The target is small ribosomal subunit protein bS20 from an Acidimicrobiia bacterium.

Target sequence: MPHTKSQEKRDRQAIANRGRNRAIRSELKTRTRHVEEAAASGDREAAEQALRIAQKRTDQAVAKGVLKKNTANRRKAKLERLVSSL

Starting binder sequence: SIEEMIREKYDELKKKYGDDDDNYLLYVYAIVFARKAAKKLKEKGKDPEKYSPKMIEKIEKLFKKFAKNKKDPEFTDKLPEKVKKLFEDIIKNN

Here is the predicted structure of the unmutated complex.
Amino acid sequence: MPHTKSQEKRDRQAIANRGRNRAIRSELKTRTRHVEEAAASGDREAAEQALRIAQKRTDQAVAKGVLKKNTANRRKAKLERLVSSL
Amino acid sequence: SIEEMIREKYDELKKKYGDDDDNYLLYVYAIVFARKAAKKLKEKGKDPEKYSPKMIEKIEKLFKKFAKNKKDPEFTDKLPEKVKKLFEDIIKNN
């Protein structure tokens, strides 16, 4: 059955939004892993630098609606505690 | 070494339950606090390697509890404190 032009546009936008959101989540995962790897190596300065980036990306993900604020706060707290333990 | 033993237990967890961010975070916390515990034992004039079997036994139990509870935010949010207390108890009791 044929779709309306409006529905076809919404479908294309939904696909693009899912791809963008997946990319944002992947970037968060990468930045989080960088904090954890620096902490595992015992490099406080590298861990602190990686933490600043991860915090920024996490806040951006909340602003974009990809991540809930409470989830973001819990994730940031875990990383902050890890880095402060170094 | 305790760090090698912790890595082996993490690899077992990853094989059995899959790789995810919370598994790796647990591993990194265990490494960081094991280093701190080893330092504190040395400051007390004790050989940290003597306590490695006790440390790894408790870490393995914690990894298993994590695998069973990893979808419960109340448990996972307290994970840093659970790891810290594990190593503090080892130091206090020895």
């Amino acid at each position: 059955m044929p779709h309306t032009k409006s529905q076809e546009k919404r479908d294309r936008q939904a696909i693009a939004n899912r791809g963008r959101n997946r990319a944002i989540r992947s970037e968060l995962k990468t930045r989080t892993r960088h904090v954890e790897e620096a902490a595992a190596s015992g490099d406080r300065e590298a861990a602190e630098q990686a933490l600043r980036i991860a915090q920024k990306r996490t806040d951006q993900a909340v602003a974009k609606g990809v991540l809930k604020k409470n989830t973001a706060n819990r994730r940031k707290a875990k990383l902050e505690r890890l880095v402060s333990s170094l | 070494s305790i760090e090698e033993m912790i890595r082996e237990k993490y690899d077992e967890l990853k094989k059995k339950y899959g790789d995810d961010d919370d598994n790796y975070l647990l591993y990194v916390y265990a490494i960081v606090f094991a280093r701190k515990a080893a330092k504190k034992l040395k400051e007390k004039g004790k050989d940290p390697e003597k306590y490695s079997p006790k440390m790894i036994e408790k870490i393995e139990k914690l990894f298993k509890k994590f695998a069973k509870n990893k979808k419960d935010p109340e448990f996972t949010d307290k994970l840093p404190e659970k790891v810290k207390k594990l190593f503090e108890d080892i130091i206090k009791n020895n």

All structures and binding outcomes here are computed predictions, not measurements.

## Mutant 1: D77Q

Binder D77, in helix 4, forms salt bridges with target R74 and K78. What does D77Q do?

Predicted binding is about the same, so the parent sequence stays. Q77 trades the bridges for a backbone hydrogen bond with target R81, and binder I31 meets target A40, perhaps offsetting the losses.

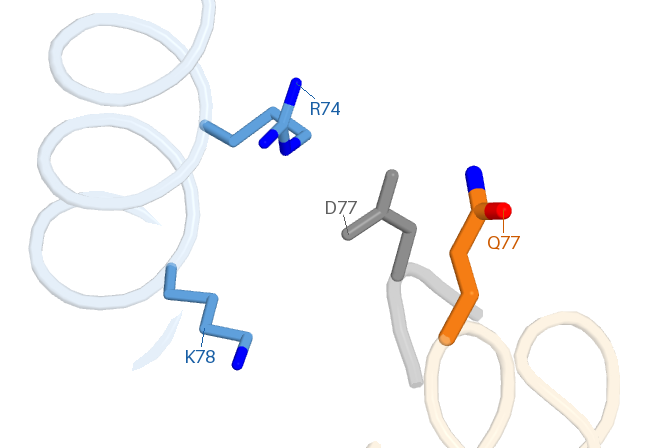
D77Q beside target R74 and K78, with the old side chain gray, the new one orange and target residues blue. Here and below, any dashes link polar atoms that lie close in one sampled model; the text goes by what most predictions agree on, which may be fewer bonds.

## Mutant 2: V28K+K36Q

In binder helix 2, V28 rests against target E36, A39, A40 and L82, while K36 hydrogen-bonds to the target's S85 backbone. How does V28K+K36Q fare?

It is predicted to bind far worse, with no reliable placement on the target. Burying lysine's charge in a mostly nonpolar patch may be costly, though neither swap is tested alone.

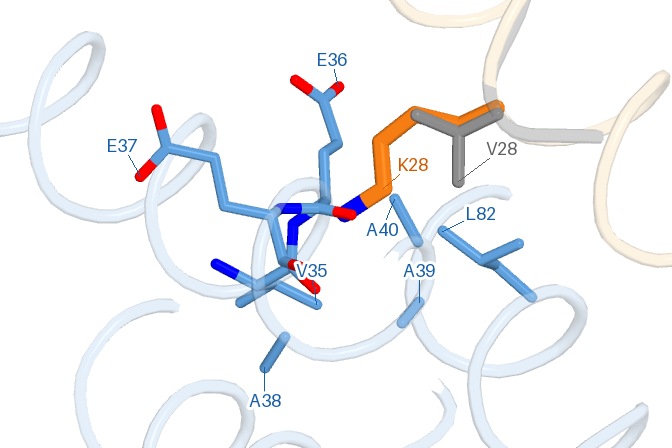
V28K overlaid on the parent's pose, near target E36, A39, A40 and L82.

## Mutant 3: V28E+F33Y

Binder V28 occupies that same patch, and its helix 2 neighbor F33 touches target S85. What follows from V28E+F33Y?

This mutant is predicted to bind far worse, and no convincing complex emerges. Position 28 may tolerate neither charge, although F33Y could contribute.

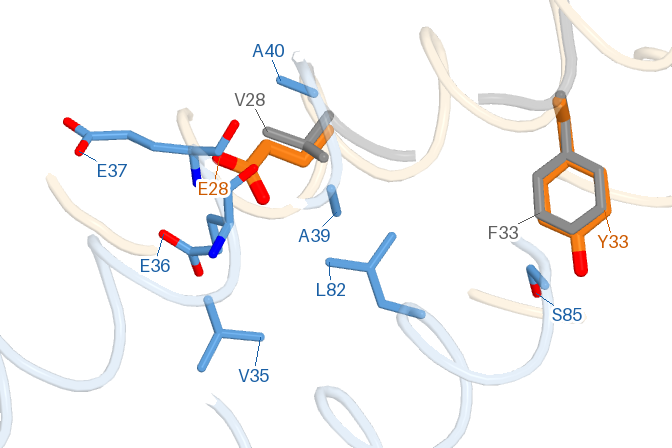
V28E+F33Y overlaid on the parent's pose, near target E36, A40, L82 and S85.

## Mutant 4: V32W

Binder V32, in helix 2, sits against S85 and L86 at the end of the target chain. What happens with V32W?

The design is predicted to bind far worse, and its position becomes uncertain. Tryptophan's double ring is probably too bulky for this space.

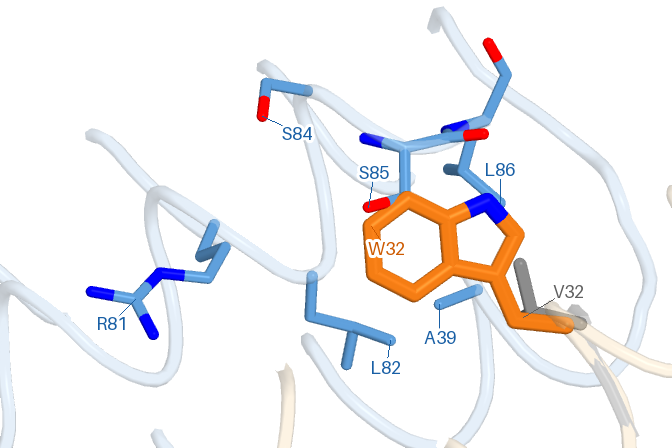
V32W overlaid on the parent's pose, near target A39, L82, S85 and L86.

## Mutant 5: Y29N

Binder Y29, in helix 2, leans on target L82 and hydrogen-bonds to the target backbone at K78 and L82. Does Y29N change anything?

Predicted binding hardly moves, and the parent sequence is retained. N29 only grazes target L82, suggesting that tyrosine's hydrogen bonds are dispensable.

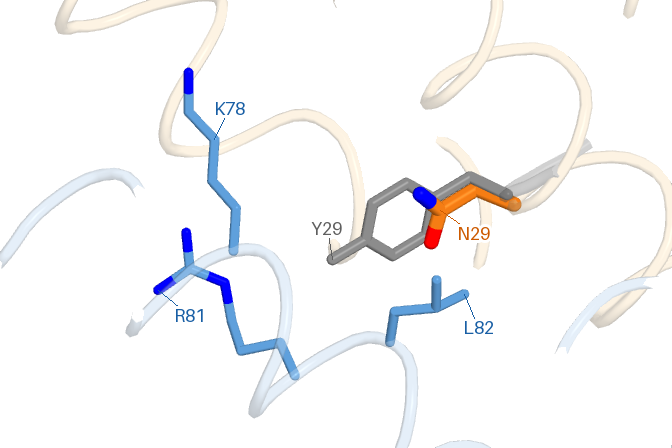
Y29N with target K78, R81 and L82.

## Mutant 6: K36L

Binder K36 reaches from helix 2 to hydrogen-bond with the target's S85 backbone. What is the effect of K36L?

With leucine, the binder is predicted to bind worse. L36 just brushes target S85, and its hydrocarbon side chain cannot donate a hydrogen bond, a likely reason for the decline.

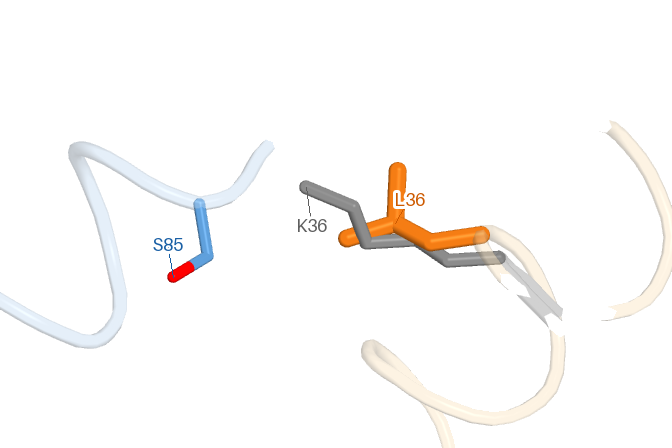
K36L beside target S85.

## Mutant 7: V28I+E81R

Binder V28 contacts target E36, A39, A40 and L82, whereas binder E81, in helix 4, has no consistent partner. How does V28I+E81R compare?

The pair is predicted to bind worse. I28 keeps those contacts except target A39, binder R81 finds no steady partner, and binder Y24 loses target E37. Even one extra carbon may disturb the fit, but the charge reversal could also matter.

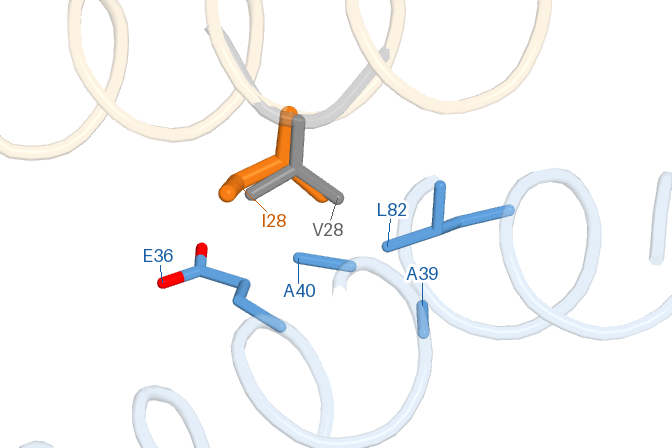
V28I among target E36, A39, A40 and L82.

## Mutant 8: Y29H

Binder Y29 lies against target L82 and bonds to the target's K78 and L82 backbone. What does Y29H bring?

The histidine version is predicted to bind worse. H29 still rests on target L82 but lacks the hydrogen bonds. Asparagine loses them without penalty, so the contacts do not explain this result.

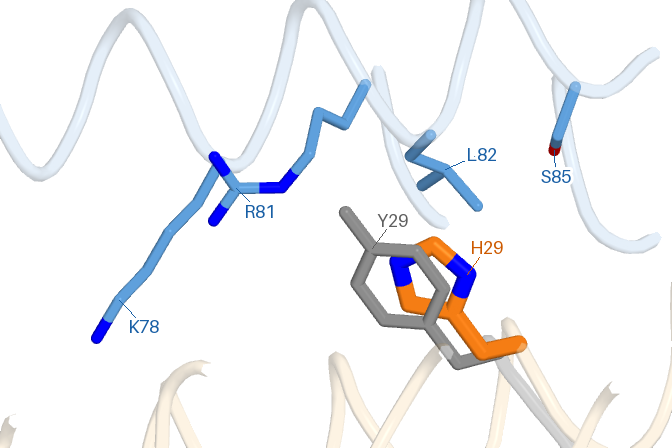
Y29H with target K78, R81, L82 and S85.

## Mutant 9: L25F+Y29R

In helix 2, binder L25 touches target E36 and K78, a turn from Y29 and its bonds to the target backbone. Where does L25F+Y29R lead?

It is predicted to bind worse. F25 adds target L82, while R29 merely skims target R81, L82 and S85. Target K78 switches its salt bridge from binder D77 to D22, and binder F33 and P80 lose their packing. The new side chains may unsettle their neighbors, though their effects cannot be separated.

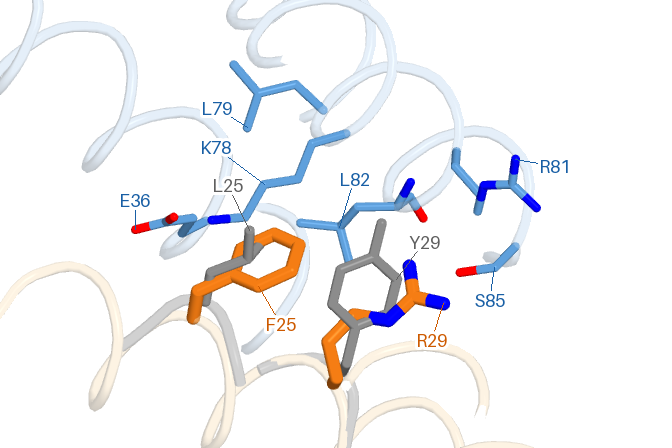
L25F+Y29R with target E36, K78, R81, L82 and S85.

## Mutant 10: L62F

Binder L62, in helix 3, makes no lasting contact with the target. How does L62F turn out?

This mutant is predicted to bind better and becomes the parent sequence. F62 has no steady target contact either, and a few contacts disappear, including binder Y29's bond to target K78. The interface offers no explanation, though the ring might improve the binder's internal packing.

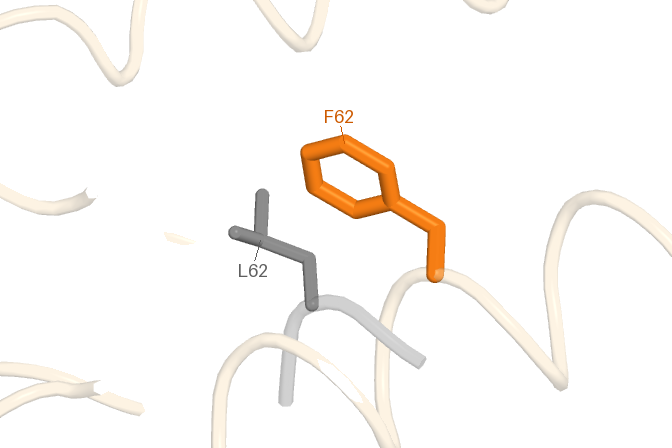
L62F, with no target residue close enough to draw.

## Mutant 11: F33L

In the current parent sequence, F33 of helix 2 has no consistent target contact. What comes of F33L?

The binder is predicted to bind far worse and cannot be placed reliably. Direct contacts do not account for this; the aromatic ring may brace the binding helix within the fold.

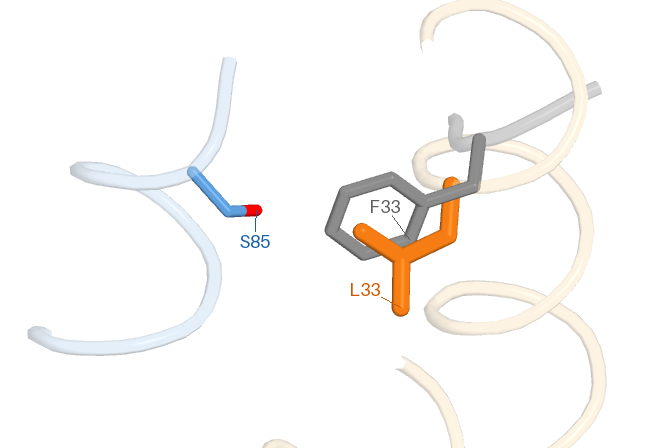
F33L beside target S85.

## Mutant 12: V32T

Binder V32 now rests against target L86. What difference does V32T make?

The mutant is predicted to bind far worse, with no dependable binding arrangement. Threonine is about valine's size but replaces a methyl with a hydroxyl, suggesting that this site needs a nonpolar surface.

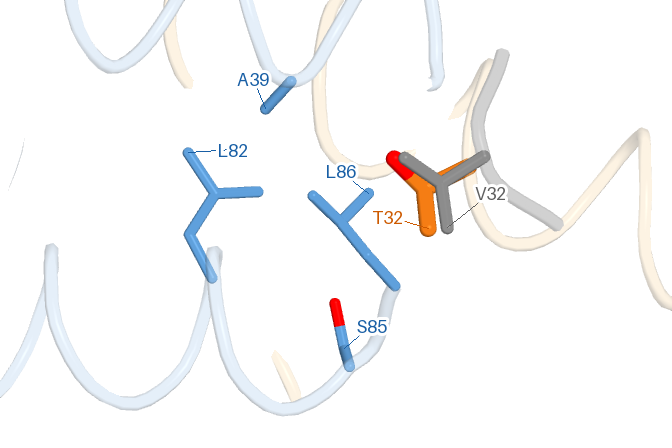
V32T among target A39, L82, S85 and L86.

## Mutant 13: D21E+T76Q

Binder D21, in helix 2, forms a salt bridge with target R33, while T76, in binder helix 4, has no steady partner. How does D21E+T76Q perform?

It is predicted to bind better, and both swaps join the parent sequence. E21 gives up the bridge and grazes target K29, while Q76 brushes target K78. Binder F33 regains target S85, and binder D77 forms a salt bridge with target R81. These indirect gains may explain the result, but neither swap can be credited alone.

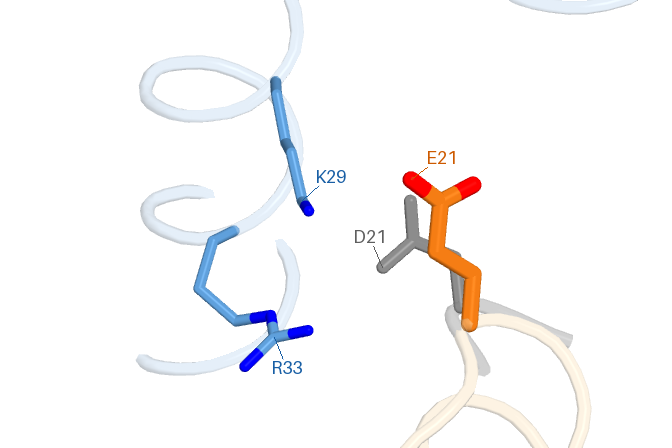
D21E with target K29 and R33.

## Mutant 14: Y29L+V32I

Binder Y29 contacts target L82 and hydrogen-bonds to its backbone, while binder V32 meets target L86. What results from Y29L+V32I?

The combination is predicted to bind worse. L29 keeps the packing without the bond, and I32 reaches both target S85 and L86. Since Y29N tolerates losing that bond, the contacts leave the cause unclear.

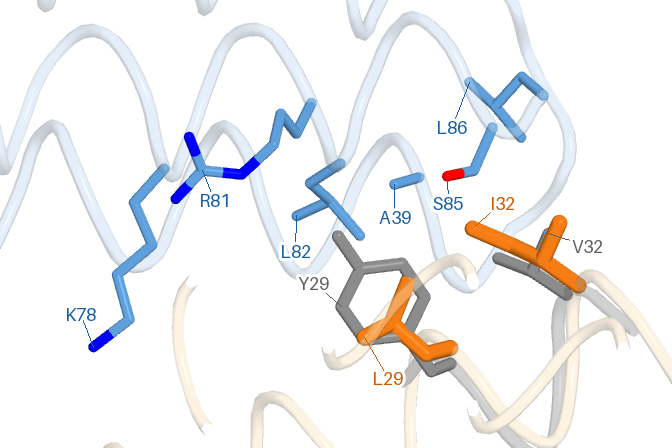
Y29L+V32I with target K78, L82, S85 and L86.

## Mutant 15: R35F

Binder R35, in helix 2, hydrogen-bonds to the target's A40 backbone and lies against target S41. What does R35F do?

With phenylalanine, the design is predicted to bind far worse and has no trustworthy placement. Arginine probably satisfies an exposed carbonyl near the end of the target helix, which a nonpolar ring cannot do.

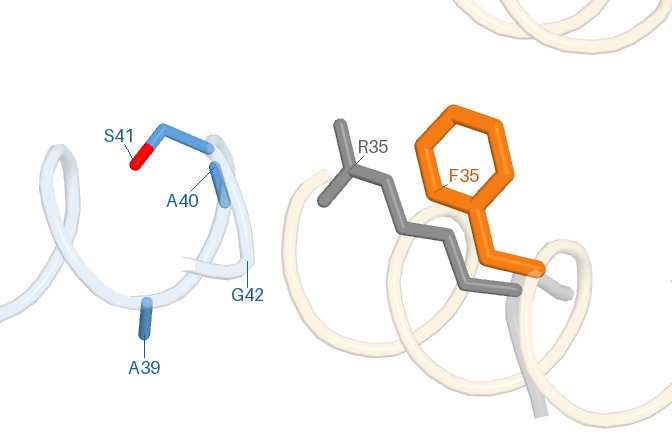
R35F overlaid on the parent's pose, near target A39, A40, S41 and G42.

## Mutant 16: R35G+K36R+Q76M

Binder R35 engages target A40 and S41, K36 bonds to the target's S85 and L86 backbone, and Q76 grazes target K78. How does R35G+K36R+Q76M fare?

It is predicted to bind far worse, and the binder shifts. G35 only skims target A39, A40 and G42, R36 keeps the bond to target S85, and M76 has no steady partner. Binder Y24 and V28 lose packing, while binder E3 nears the like-charged target E37. Glycine may remove an anchor and loosen the helix, though its effect is not isolated.

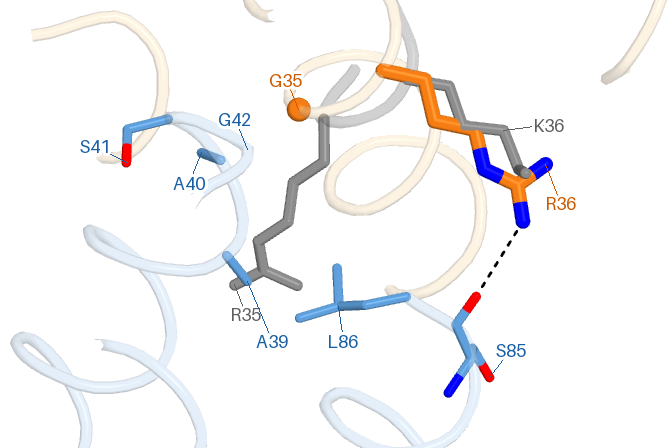
R35G+K36R near target A40, S41, S85 and L86, with the old binder overlaid on the new pose.

## Mutant 17: V32T+R35Y+P80N

Binder V32 touches target L86, R35 holds target A40 and S41, and P80, in binder helix 4, brushes target R81. What follows from V32T+R35Y+P80N?

This trio is predicted to bind far worse, yielding no credible complex. V32T is damaging alone, and an aromatic ring at position 35 probably adds to the cost. The contribution of P80N is unknown.

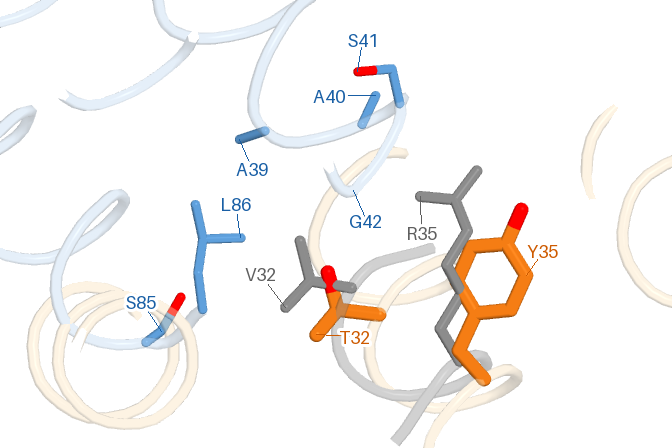
V32T+R35Y overlaid on the parent's pose, near target A40, S41, S85 and L86.

## Mutant 18: M5K+I31L+V32I

Binder M5, in helix 1, has no steady target contact; in helix 2, I31 meets target A40 and V32 meets target L86. What happens with M5K+I31L+V32I?

The mutant is predicted to bind better, so all three swaps are kept. K5 has no regular partner, L31 retains target A40, and I32 spans target S85 and L86. Binder D77 gains packing against target R81, while binder V28 loses target E36 and L82. Isoleucine's wider nonpolar reach may help, but it also appears in the unfavorable Y29L+V32I, and no swap here is isolated.

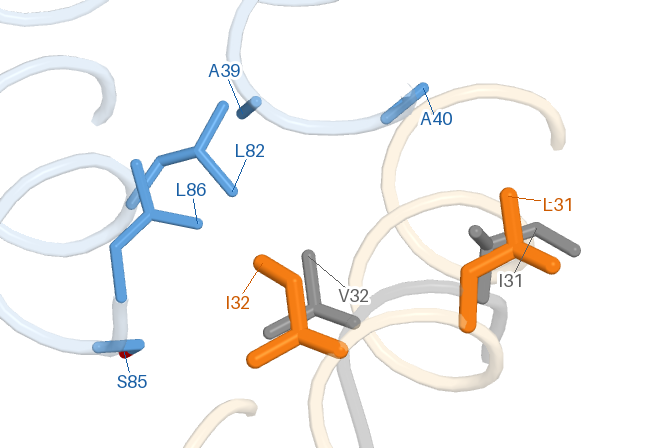
I31L+V32I with target A39, A40, L82, S85 and L86.

## What the predictions favor

The best design carries M5K+D21E+I31L+V32I+L62F+T76Q. It is predicted to bind far better than the start, with a confidently modelled interface.

Final sequence: SIEEKIREKYDELKKKYGDDEDNYLLYVYALIFARKAAKKLKEKGKDPEKYSPKMIEKIEKFFKKFAKNKKDPEFQDKLPEKVKKLFEDIIKNN

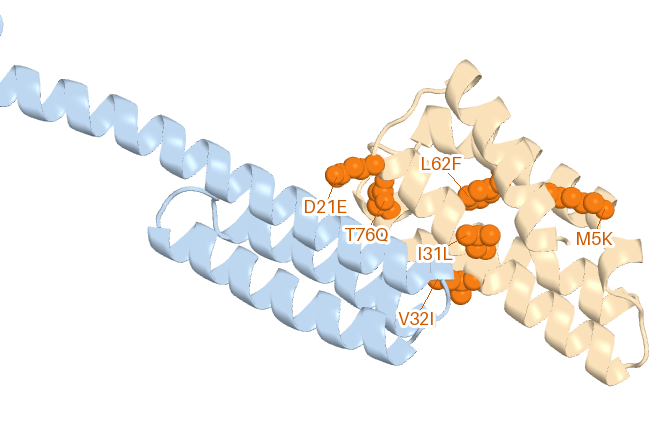
The final complex, with the target pale blue, the binder pale orange and side chains that differ from the start as orange spheres.

The predictions favor a binder whose helix 2 presents a closely fitted, mostly nonpolar face. Binder Y24 meets target E36, V28 and L31 cover target A39 and A40, and L25, Y29, I32 and F33 together cover target L82, S85 and L86. Valine suits position 28, valine or isoleucine suits 32, and phenylalanine suits 33. Tyrosine works at 29, with asparagine tolerated.

Around that face, the models favor long hydrogen-bond donors at binder R35 and K36, which reach the target backbone at A40 and S85. Acidic binder D22 and D77 pair with target K78 and R81, although the charge at 77 appears dispensable in the starting design. Away from the interface, phenylalanine is preferred to leucine at binder position 62.

The clearest things to avoid in the binder are a polar or very bulky side chain at 32, leucine at 33, and nonpolar replacements at 35 or 36. Histidine at 29 is also disfavored. Charge at 28 looks risky too, though that evidence comes only from paired swaps.